# An antibody Fv against a winged helix-turn-helix protein from Halorubraceae

A tyrosine, flanked by glycine and serine in a short loop between helices, marks this site on a winged helix-turn-helix domain-containing protein from Halorubraceae. Acidic side chains and a hydrophobic patch lie nearby. All structures and changes in binding described here come from computation, not measurement.

Target: MGYDKKPADDDIVEFLKSIDYAARPAEIADATGYSQNYVTGRCRVMWENDQIQREQGRYIVGHDIPGLDSPVVLPEDRKSLVEIVKSVAPSRVSEVRSKSADDIRSFIRDELATDTYPLGNRKVSYATG

Starting Fv: VH: QVQLVQSGAEVKKPGASVKVSCKASGYTKGIRAMHWVRQAPGQGLEWMGETILPEPFSTYNEKFKGKATMTRDTSTSTAYMELSSLRSEDTAVYYCTIFPNMKLDDSYWGQGTLVTVSS VL: DIVMTQTPLSLSVTPGQPASISCRSSQSLLTLLGYNSLEWYLQKPGQSPKLLIYKGSNRASGVPDRFSGSGSGTGFTLKISRVEAEDVGVYYCFQKYNNPYTFGGGTKLEIK

Predicted complex (target, then binder):
Amino acid sequence: MGYDKKPADDDIVEFLKSIDYAARPAEIADATGYSQNYVTGRCRVMWENDQIQREQGRYIVGHDIPGLDSPVVLPEDRKSLVEIVKSVAPSRVSEVRSKSADDIRSFIRDELATDTYPLGNRKVSYATG
Amino acid sequence: QVQLVQSGAEVKKPGASVKVSCKASGYTKGIRAMHWVRQAPGQGLEWMGETILPEPFSTYNEKFKGKATMTRDTSTSTAYMELSSLRSEDTAVYYCTIFPNMKLDDSYWGQGTLVTVSS
Amino acid sequence: DIVMTQTPLSLSVTPGQPASISCRSSQSLLTLLGYNSLEWYLQKPGQSPKLLIYKGSNRASGVPDRFSGSGSGTGFTLKISRVEAEDVGVYYCFQKYNNPYTFGGGTKLEIK
């Protein structure tokens, strides 16, 4: 008896195939139009049944994903930048707590936009106000 | 093109219940969840929760847990929201809505249902 | 809960002039996919809300190009390059980053 596939699972896989980066359940929910709580449960079931892959709480389909062609636009404000560091590399948040916004942007670009972290080798740019 | 048509206005006494319906008609590709939003008289918009459509699964704004019950009937393409133990502060216009997603670059809103709670 | 703060509360604009509405969120709305989970709605008098902008800067279907959204993270701006009489109403920003989803308090736009 295989896993109990639900209609949402196909929409989740379709979305994951349309991106070249691992996505969190919240991002999958926003894209597919399902609720975040429902998507979280479905992704876990699919991962446990070898239907999708998981990397640090994020989900992907396939094996290698090159960096995104589109740049990540970093925000101007320090609070948002700290949240990005928490999201990408929670163990390194303490390294940025005393940094200025400019220094945090450089930290993200130089140290977190690498193959070690979920951002990968993506280009990073800054929001213009 | 999707149209959301809601049930008509209701006048209720405190302590009563009301069930608002929202029927979807037209092309429904890309529709995955129905959301509910309230607007008290002269006030802004407030998200209440959502029901996904393929399965009986609802997620609520914590503020409305125990007040609202959101359901759907796929055979009639109709979503429902029941408000229990009505109080005067529940007087509002209640909207059903579908938000944008990867298959929808727009939103769809019902016309709103005025629920008036008065003694 | 993510608090959405809009400024100004109201504005009165001469037709043909620009308008700018600000929205700030208490948390970053930027996703790792490079977009912001932020929408702008217009509610014209006596009508249901209507989507103007999604993902921070994408115009919804049928929305004139005089409307533009910008910003990232916690600060967002809706701009109307030339205000027209039909633009009267209340503008709301809305985040879909985390439950509960929350609207800003609204900005009323009037013609003077």

Binder residues are labelled HC (heavy chain) or LC (light chain) and numbered sequentially along each chain, not by an antibody scheme. Each variant is built on and compared with the working design, the best so far.

## The HC beside the target's tyrosine loop

Variant 1 changes HC glycine 30 to proline and HC isoleucine 52 to aspartate. The glycine, in CDR-H1, has no lasting target contact, while the isoleucine, in CDR-H2, rests against target Tyr34 and Tyr38. The pair is computed to be favorable and is carried forward. HC Asp52 hydrogen-bonds to the backbone of target Ser35 and stays against Tyr38, and HC Ala33 gains a backbone hydrogen bond with target Gly33. Polar pairing with the loop plausibly helps, but HC Pro30, though without steady contact, could contribute by stiffening CDR-H1.

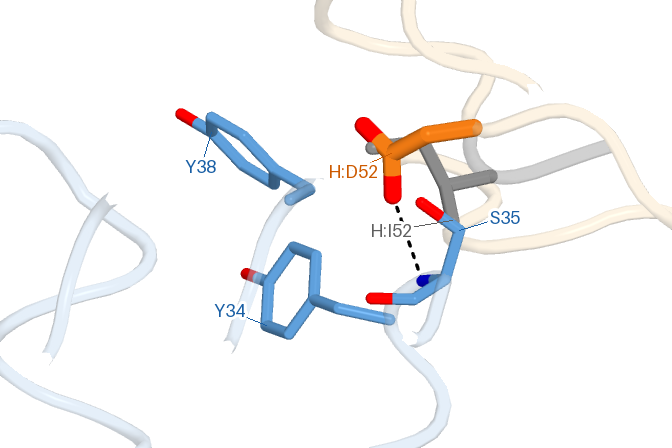
HC isoleucine 52 to aspartate beside target Tyr34, Ser35 and Tyr38, with the old side chain gray, the new one orange and target residues blue. Each close-up shows one of several predicted models, with close polar atoms joined by dashes; the discussion ignores those that don't recur across predictions.

## CDR-L1, CDR-L3 and CDR-H1

Variant 2 takes LC leucine 32 to tyrosine. This CDR-L1 leucine touches target Arg58 and Val88, and its backbone hydrogen-bonds to target Arg122. The predicted effect is strongly negative. No reliable binding arrangement emerges, so a poorer fit to the space leucine occupies is only a conjecture.

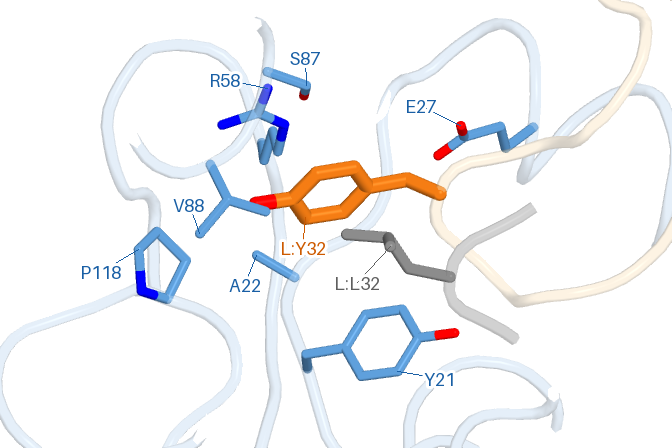
LC leucine 32 to tyrosine, with target residues including Tyr21, Arg58 and Val88.

In variant 3, the substitution is LC asparagine 99 to tyrosine, at a CDR-L3 position that only grazes target Gln36. It is predicted to be highly deleterious. The complex cannot be modelled with confidence, and so slight an original contact does not explain the loss.

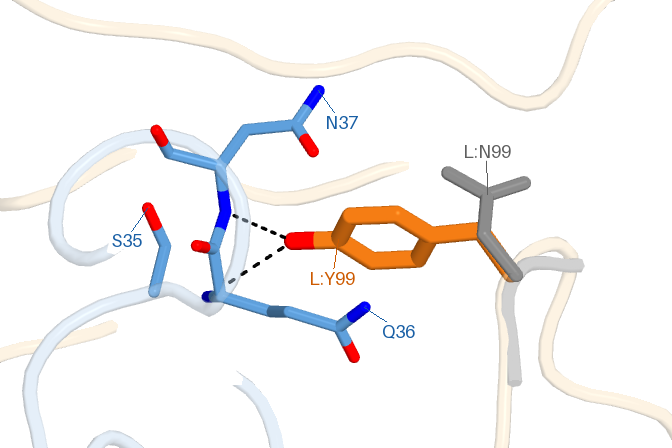
LC asparagine 99 to tyrosine near target Ser35, Gln36 and Asn37.

Variant 4 converts HC arginine 32 to histidine. The arginine forms a salt bridge with target Asp11, hydrogen-bonds to the Thr32 backbone and lies along Gly33 and Tyr34. The variant is a much poorer predicted binder, with an uncertain placement on the target. Histidine is shorter and mostly uncharged, and probably cannot replace the link to Asp11.

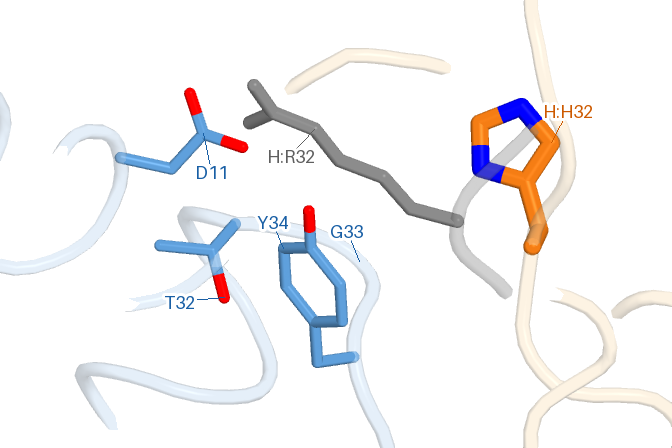
HC arginine 32 to histidine with target Asp11, Thr32, Gly33 and Tyr34.

Variant 5 changes LC leucine 32 to valine, again at the contact with target Arg58, Val88 and Arg122. This is predicted to destabilize the complex severely, and no dependable pose is found. Valine is hydrophobic but shorter and branched nearer the backbone, which suggests that shape matters here.

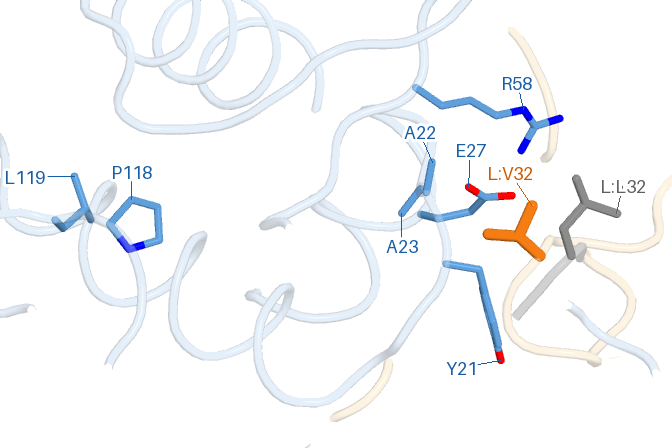
LC leucine 32 to valine, with target residues including Tyr21, Glu27 and Arg58.

Variant 6 introduces LC threonine 31 to aspartate, where the threonine sits against target Glu27. The substitution is computed to be very unfavorable. The resulting pose is unreliable, but repulsion between neighboring carboxylates is a reasonable explanation.

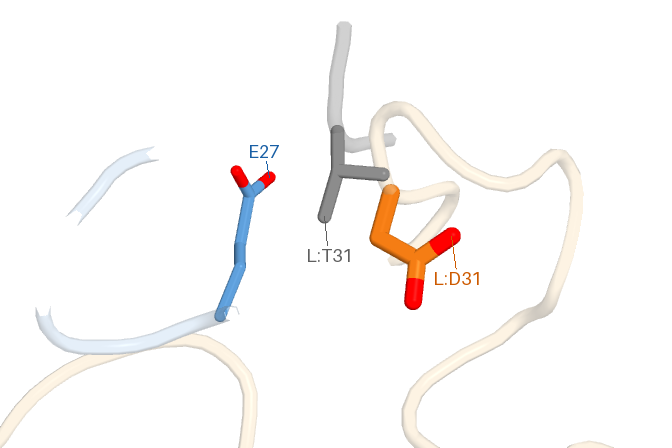
LC threonine 31 to aspartate next to target Glu27.

## CDR-H3 and CDR-H2

Variant 7 changes HC proline 100 to isoleucine, at a CDR-H3 position in marginal contact with target Asp30. The predicted effect is positive, and the substitution joins the working design. Isoleucine is just as peripheral, but HC Asp52 gains another hydrogen bond to target Ser35 and contact with Tyr34, while HC Arg32 settles against target Asp11. The benefit may be indirect, with removal of the proline ring letting the loops seat differently.

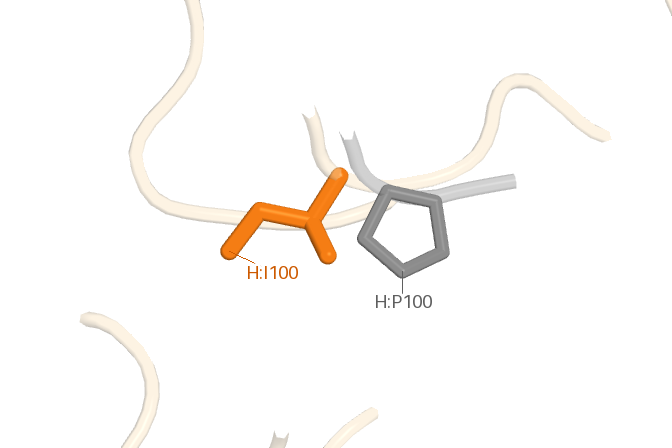
HC proline 100 to isoleucine, with no target residue near enough to be drawn.

Variant 8 combines HC glutamate 55 to aspartate with HC asparagine 101 to serine. The glutamate leans on target Tyr38, and the asparagine on target Thr32 and Gly33. Together the substitutions are predicted to be strongly deleterious, leaving no trustworthy pose. Both shorten a contacting side chain, and their effects cannot be separated.

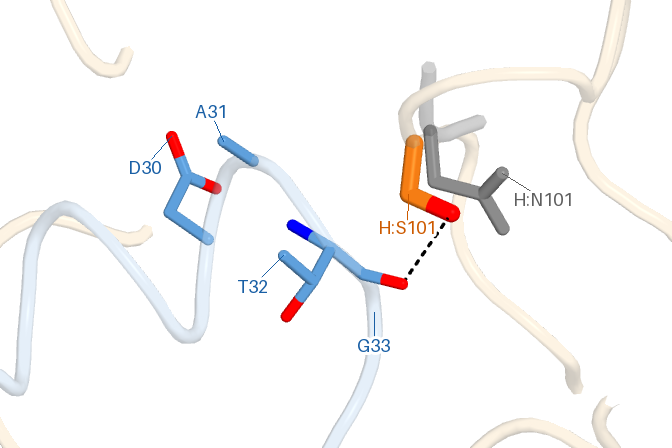
HC asparagine 101 to serine beside target Asp30, Ala31, Thr32 and Gly33.

Variant 9 takes HC threonine 59 to glycine. The threonine touches target Gln36 and Asn37 and hydrogen-bonds to the Asn37 backbone. The result is a far poorer predicted binder whose position on the target is unresolved. Glycine removes the side chain and adds flexibility, either of which could loosen this edge of CDR-H2.

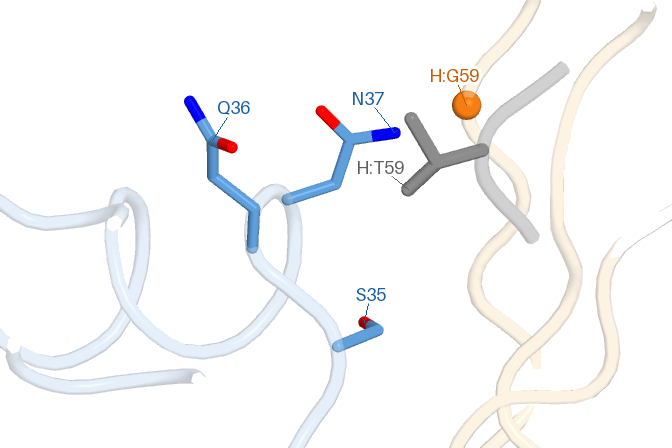
HC threonine 59 to glycine alongside target Ser35, Gln36 and Asn37.

In variant 10, the substitution is HC lysine 103 to tyrosine, replacing a residue that forms a salt bridge with target Glu14. It is predicted to stabilize the complex and is retained. The tyrosine lies against both target Asp11 and Glu14 and hydrogen-bonds to each. This broader contact apparently outweighs the lost charge pair and the new proximity of LC Glu39 to the like-charged target Asp30.

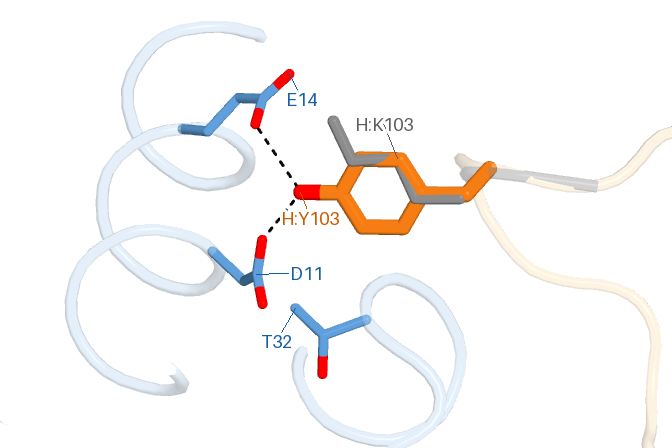
HC lysine 103 to tyrosine with target Asp11, Glu14 and Thr32.

Variant 11 changes HC aspartate 52 to leucine. The aspartate now nestles among target Tyr34, Ser35 and Tyr38, hydrogen-bonding to the serine's side chain and backbone. The change is computed to be unfavorable. Leucine still touches both tyrosines but cannot make those bonds, and HC Arg32 and Ala33 also lose contacts with the target loop. This supports a polar role for the position despite its aromatic surroundings.

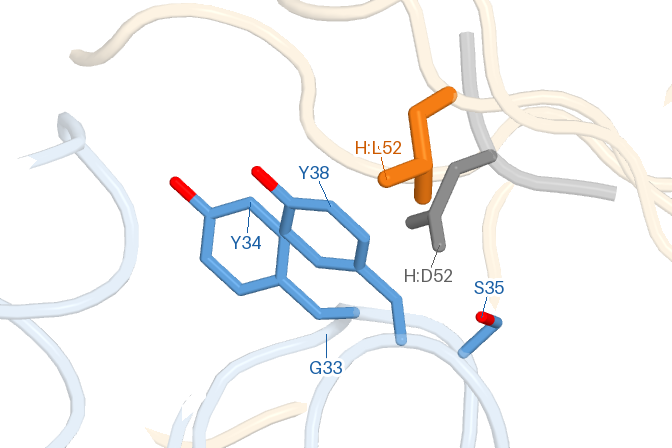
HC aspartate 52 to leucine among target Gly33, Tyr34, Ser35 and Tyr38.

Variant 12 converts HC methionine 102 to leucine. The methionine contacts target Glu14, Phe15 and Ala31, sharing a backbone hydrogen bond with the alanine. The predicted effect is negative. Leucine keeps the Phe15 and Ala31 interactions but misses Glu14, and HC Tyr103 loses its hydrogen bonds to target Asp11 and Glu14. The longer, unbranched methionine may fit in a way that also positions its neighbor.

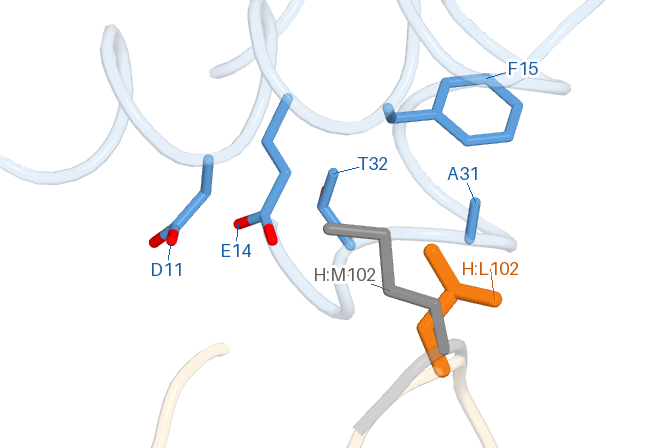
HC methionine 102 to leucine with target Asp11, Glu14, Phe15, Ala31 and Thr32.

Variant 13 takes HC glutamate 55 to leucine, at the contact with target Tyr38. The substitution is predicted to destabilize the complex greatly. Leucine still touches Tyr38, although HC Asp52 no longer does. That small difference does not readily account for so large an effect.

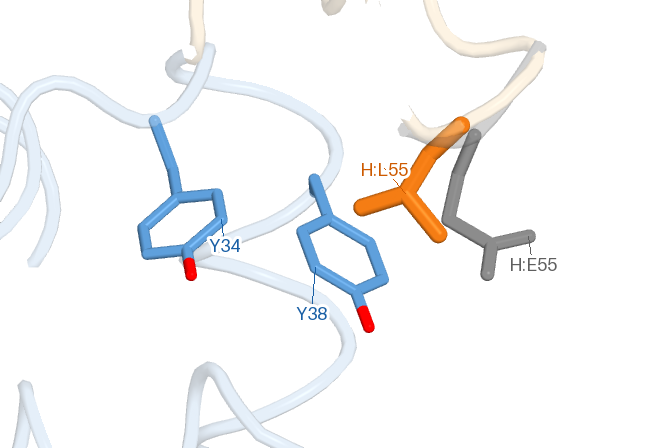
HC glutamate 55 to leucine near target Tyr34 and Tyr38, with the old binder superimposed on the new pose.

## The target's acidic residues and hydrophobic patch

Variant 14 pairs HC arginine 32 to histidine with LC tyrosine 101 to tryptophan. The arginine links target Asp11 to the Thr32–Tyr34 stretch, and the tyrosine touches and hydrogen-bonds to target Gln36. The combination is a poorer predicted binder. Histidine keeps the loop contacts and adds a hydrogen bond to target Tyr34 but loses the salt bridge, while tryptophan touches Gln36 without bonding to it. Either loss could matter. The penalty is milder than in variant 4, but the working design has also changed, so tryptophan cannot be credited.

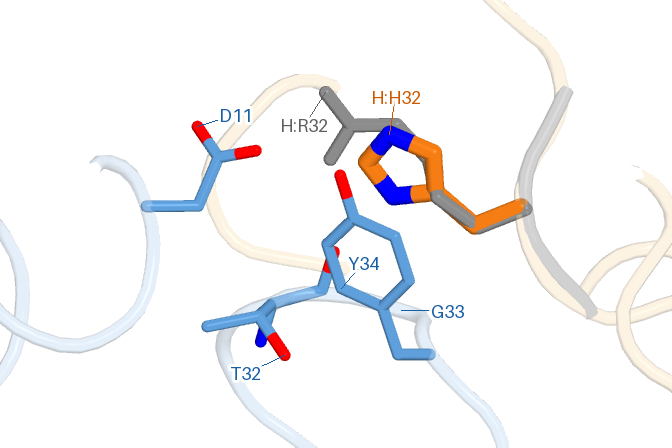
HC arginine 32 to histidine with target Asp11, Thr32, Gly33 and Tyr34, the old binder being overlaid on the new pose.

Variant 15 changes HC arginine 32 to glutamine and LC tyrosine 35 to glutamine. The arginine has the contacts just described, whereas the tyrosine only brushes target Glu27 and Asp30. The pair is computed to be highly unfavorable. HC Gln32 remains against target Gly33 and Tyr34 but loses the bonds to Asp11 and Thr32, and LC Gln35 makes no persistent contact. A new salt bridge from LC Lys55 to target Asp30 does not compensate. The result is consistent with a need for arginine, though the LC substitution may share responsibility.

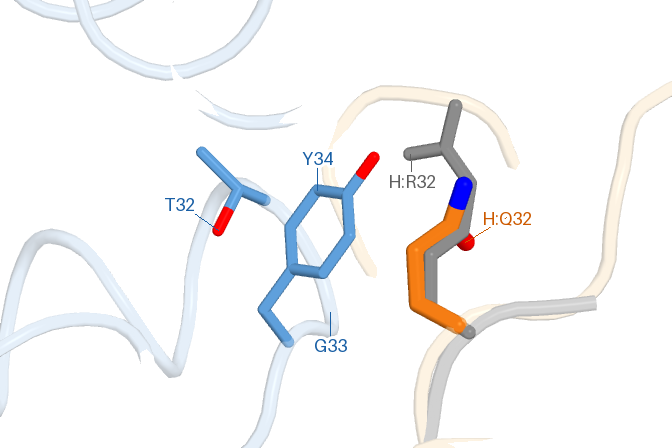
HC arginine 32 to glutamine beside target Thr32, Gly33 and Tyr34, with the old binder aligned to the new pose.

Variant 16 combines HC tyrosine 103 to histidine with LC leucine 33 to isoleucine. The tyrosine bonds to target Asp11 and Glu14, and the leucine covers target Phe15, Ile19, Tyr21, Ala23 and Glu27. The outcome is predicted to be neutral, and the working design is unchanged. Histidine keeps only the Asp11 interactions, isoleucine keeps Phe15, Ile19 and Tyr21, and LC Tyr35 gains a hydrogen bond to target Asp30. Each substitution may be tolerated, or their effects may cancel.

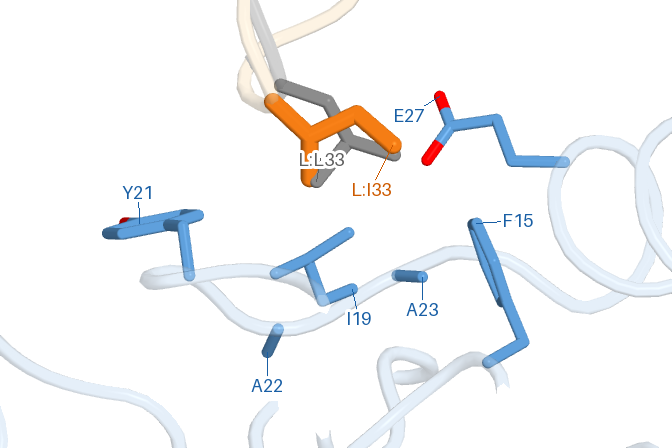
LC leucine 33 to isoleucine, with target residues including Phe15, Ile19 and Tyr21.

Variant 17 takes LC leucine 32, now lying against target Tyr21 and Arg58, to tryptophan. The substitution is predicted to be deleterious. Tryptophan reaches target Arg58, Ser87, Val88 and Pro118, with a backbone hydrogen bond to Arg122, but leaves Tyr21. LC Leu33 also loses target Glu27, and HC Glu50 loses a hydrogen bond to target Gln36. With smaller and larger replacements both faring worse, leucine's particular shape seems to matter more than added surface.

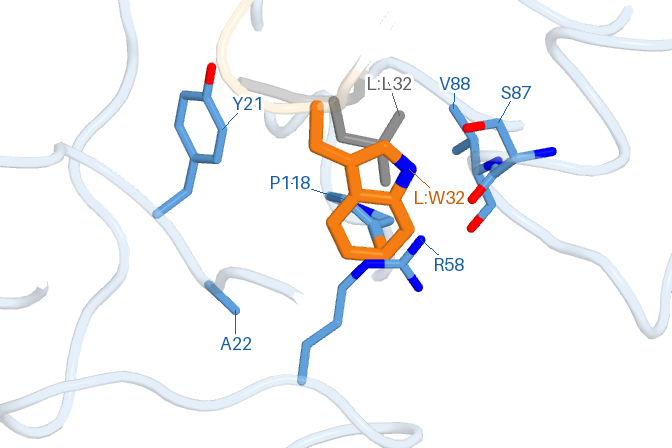
LC leucine 32 to tryptophan, with target residues including Tyr21, Arg58, Val88 and Pro118 and the old binder superimposed on the new pose.

## The interface as a whole

The best design is variant 10, carrying HC glycine 30 to proline, isoleucine 52 to aspartate, proline 100 to isoleucine and lysine 103 to tyrosine. It is a far better predicted binder than the starting Fv, and its interface is modelled with confidence.

Final Fv: VH: QVQLVQSGAEVKKPGASVKVSCKASGYTKPIRAMHWVRQAPGQGLEWMGETDLPEPFSTYNEKFKGKATMTRDTSTSTAYMELSSLRSEDTAVYYCTIFINMYLDDSYWGQGTLVTVSS VL: DIVMTQTPLSLSVTPGQPASISCRSSQSLLTLLGYNSLEWYLQKPGQSPKLLIYKGSNRASGVPDRFSGSGSGTGFTLKISRVEAEDVGVYYCFQKYNNPYTFGGGTKLEIK

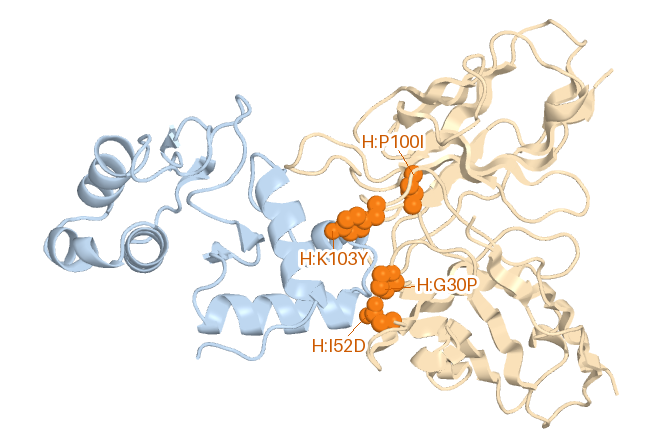
The final complex, with the target pale blue, the binder pale orange and side chains that differ from the start shown as orange spheres.

The predictions favor polar partners along the target's Gly33–Tyr38 stretch: aspartate at HC 52 for Ser35, threonine at HC 59 for Asn37, and glutamate at HC 55 beside Tyr38. At target Asp11 and Glu14, they favor a long, positive arginine at HC 32 and a hydrogen-bonding ring at HC 103, either tyrosine or possibly histidine. Isoleucine is preferred to proline at HC 100, probably for its effect on loop conformation.

On the hydrophobic side, the predictions favor methionine at HC 102 against target Phe15 and Ala31, an aliphatic residue at LC 33 over Phe15, Ile19 and Tyr21, and leucine at LC 32 beside Tyr21 and Arg58. They disfavor a negative charge at LC 31 next to target Glu27, tyrosine at LC 99, resizing LC Leu32, and trading the polar side chains of CDR-H2 for leucine or glycine.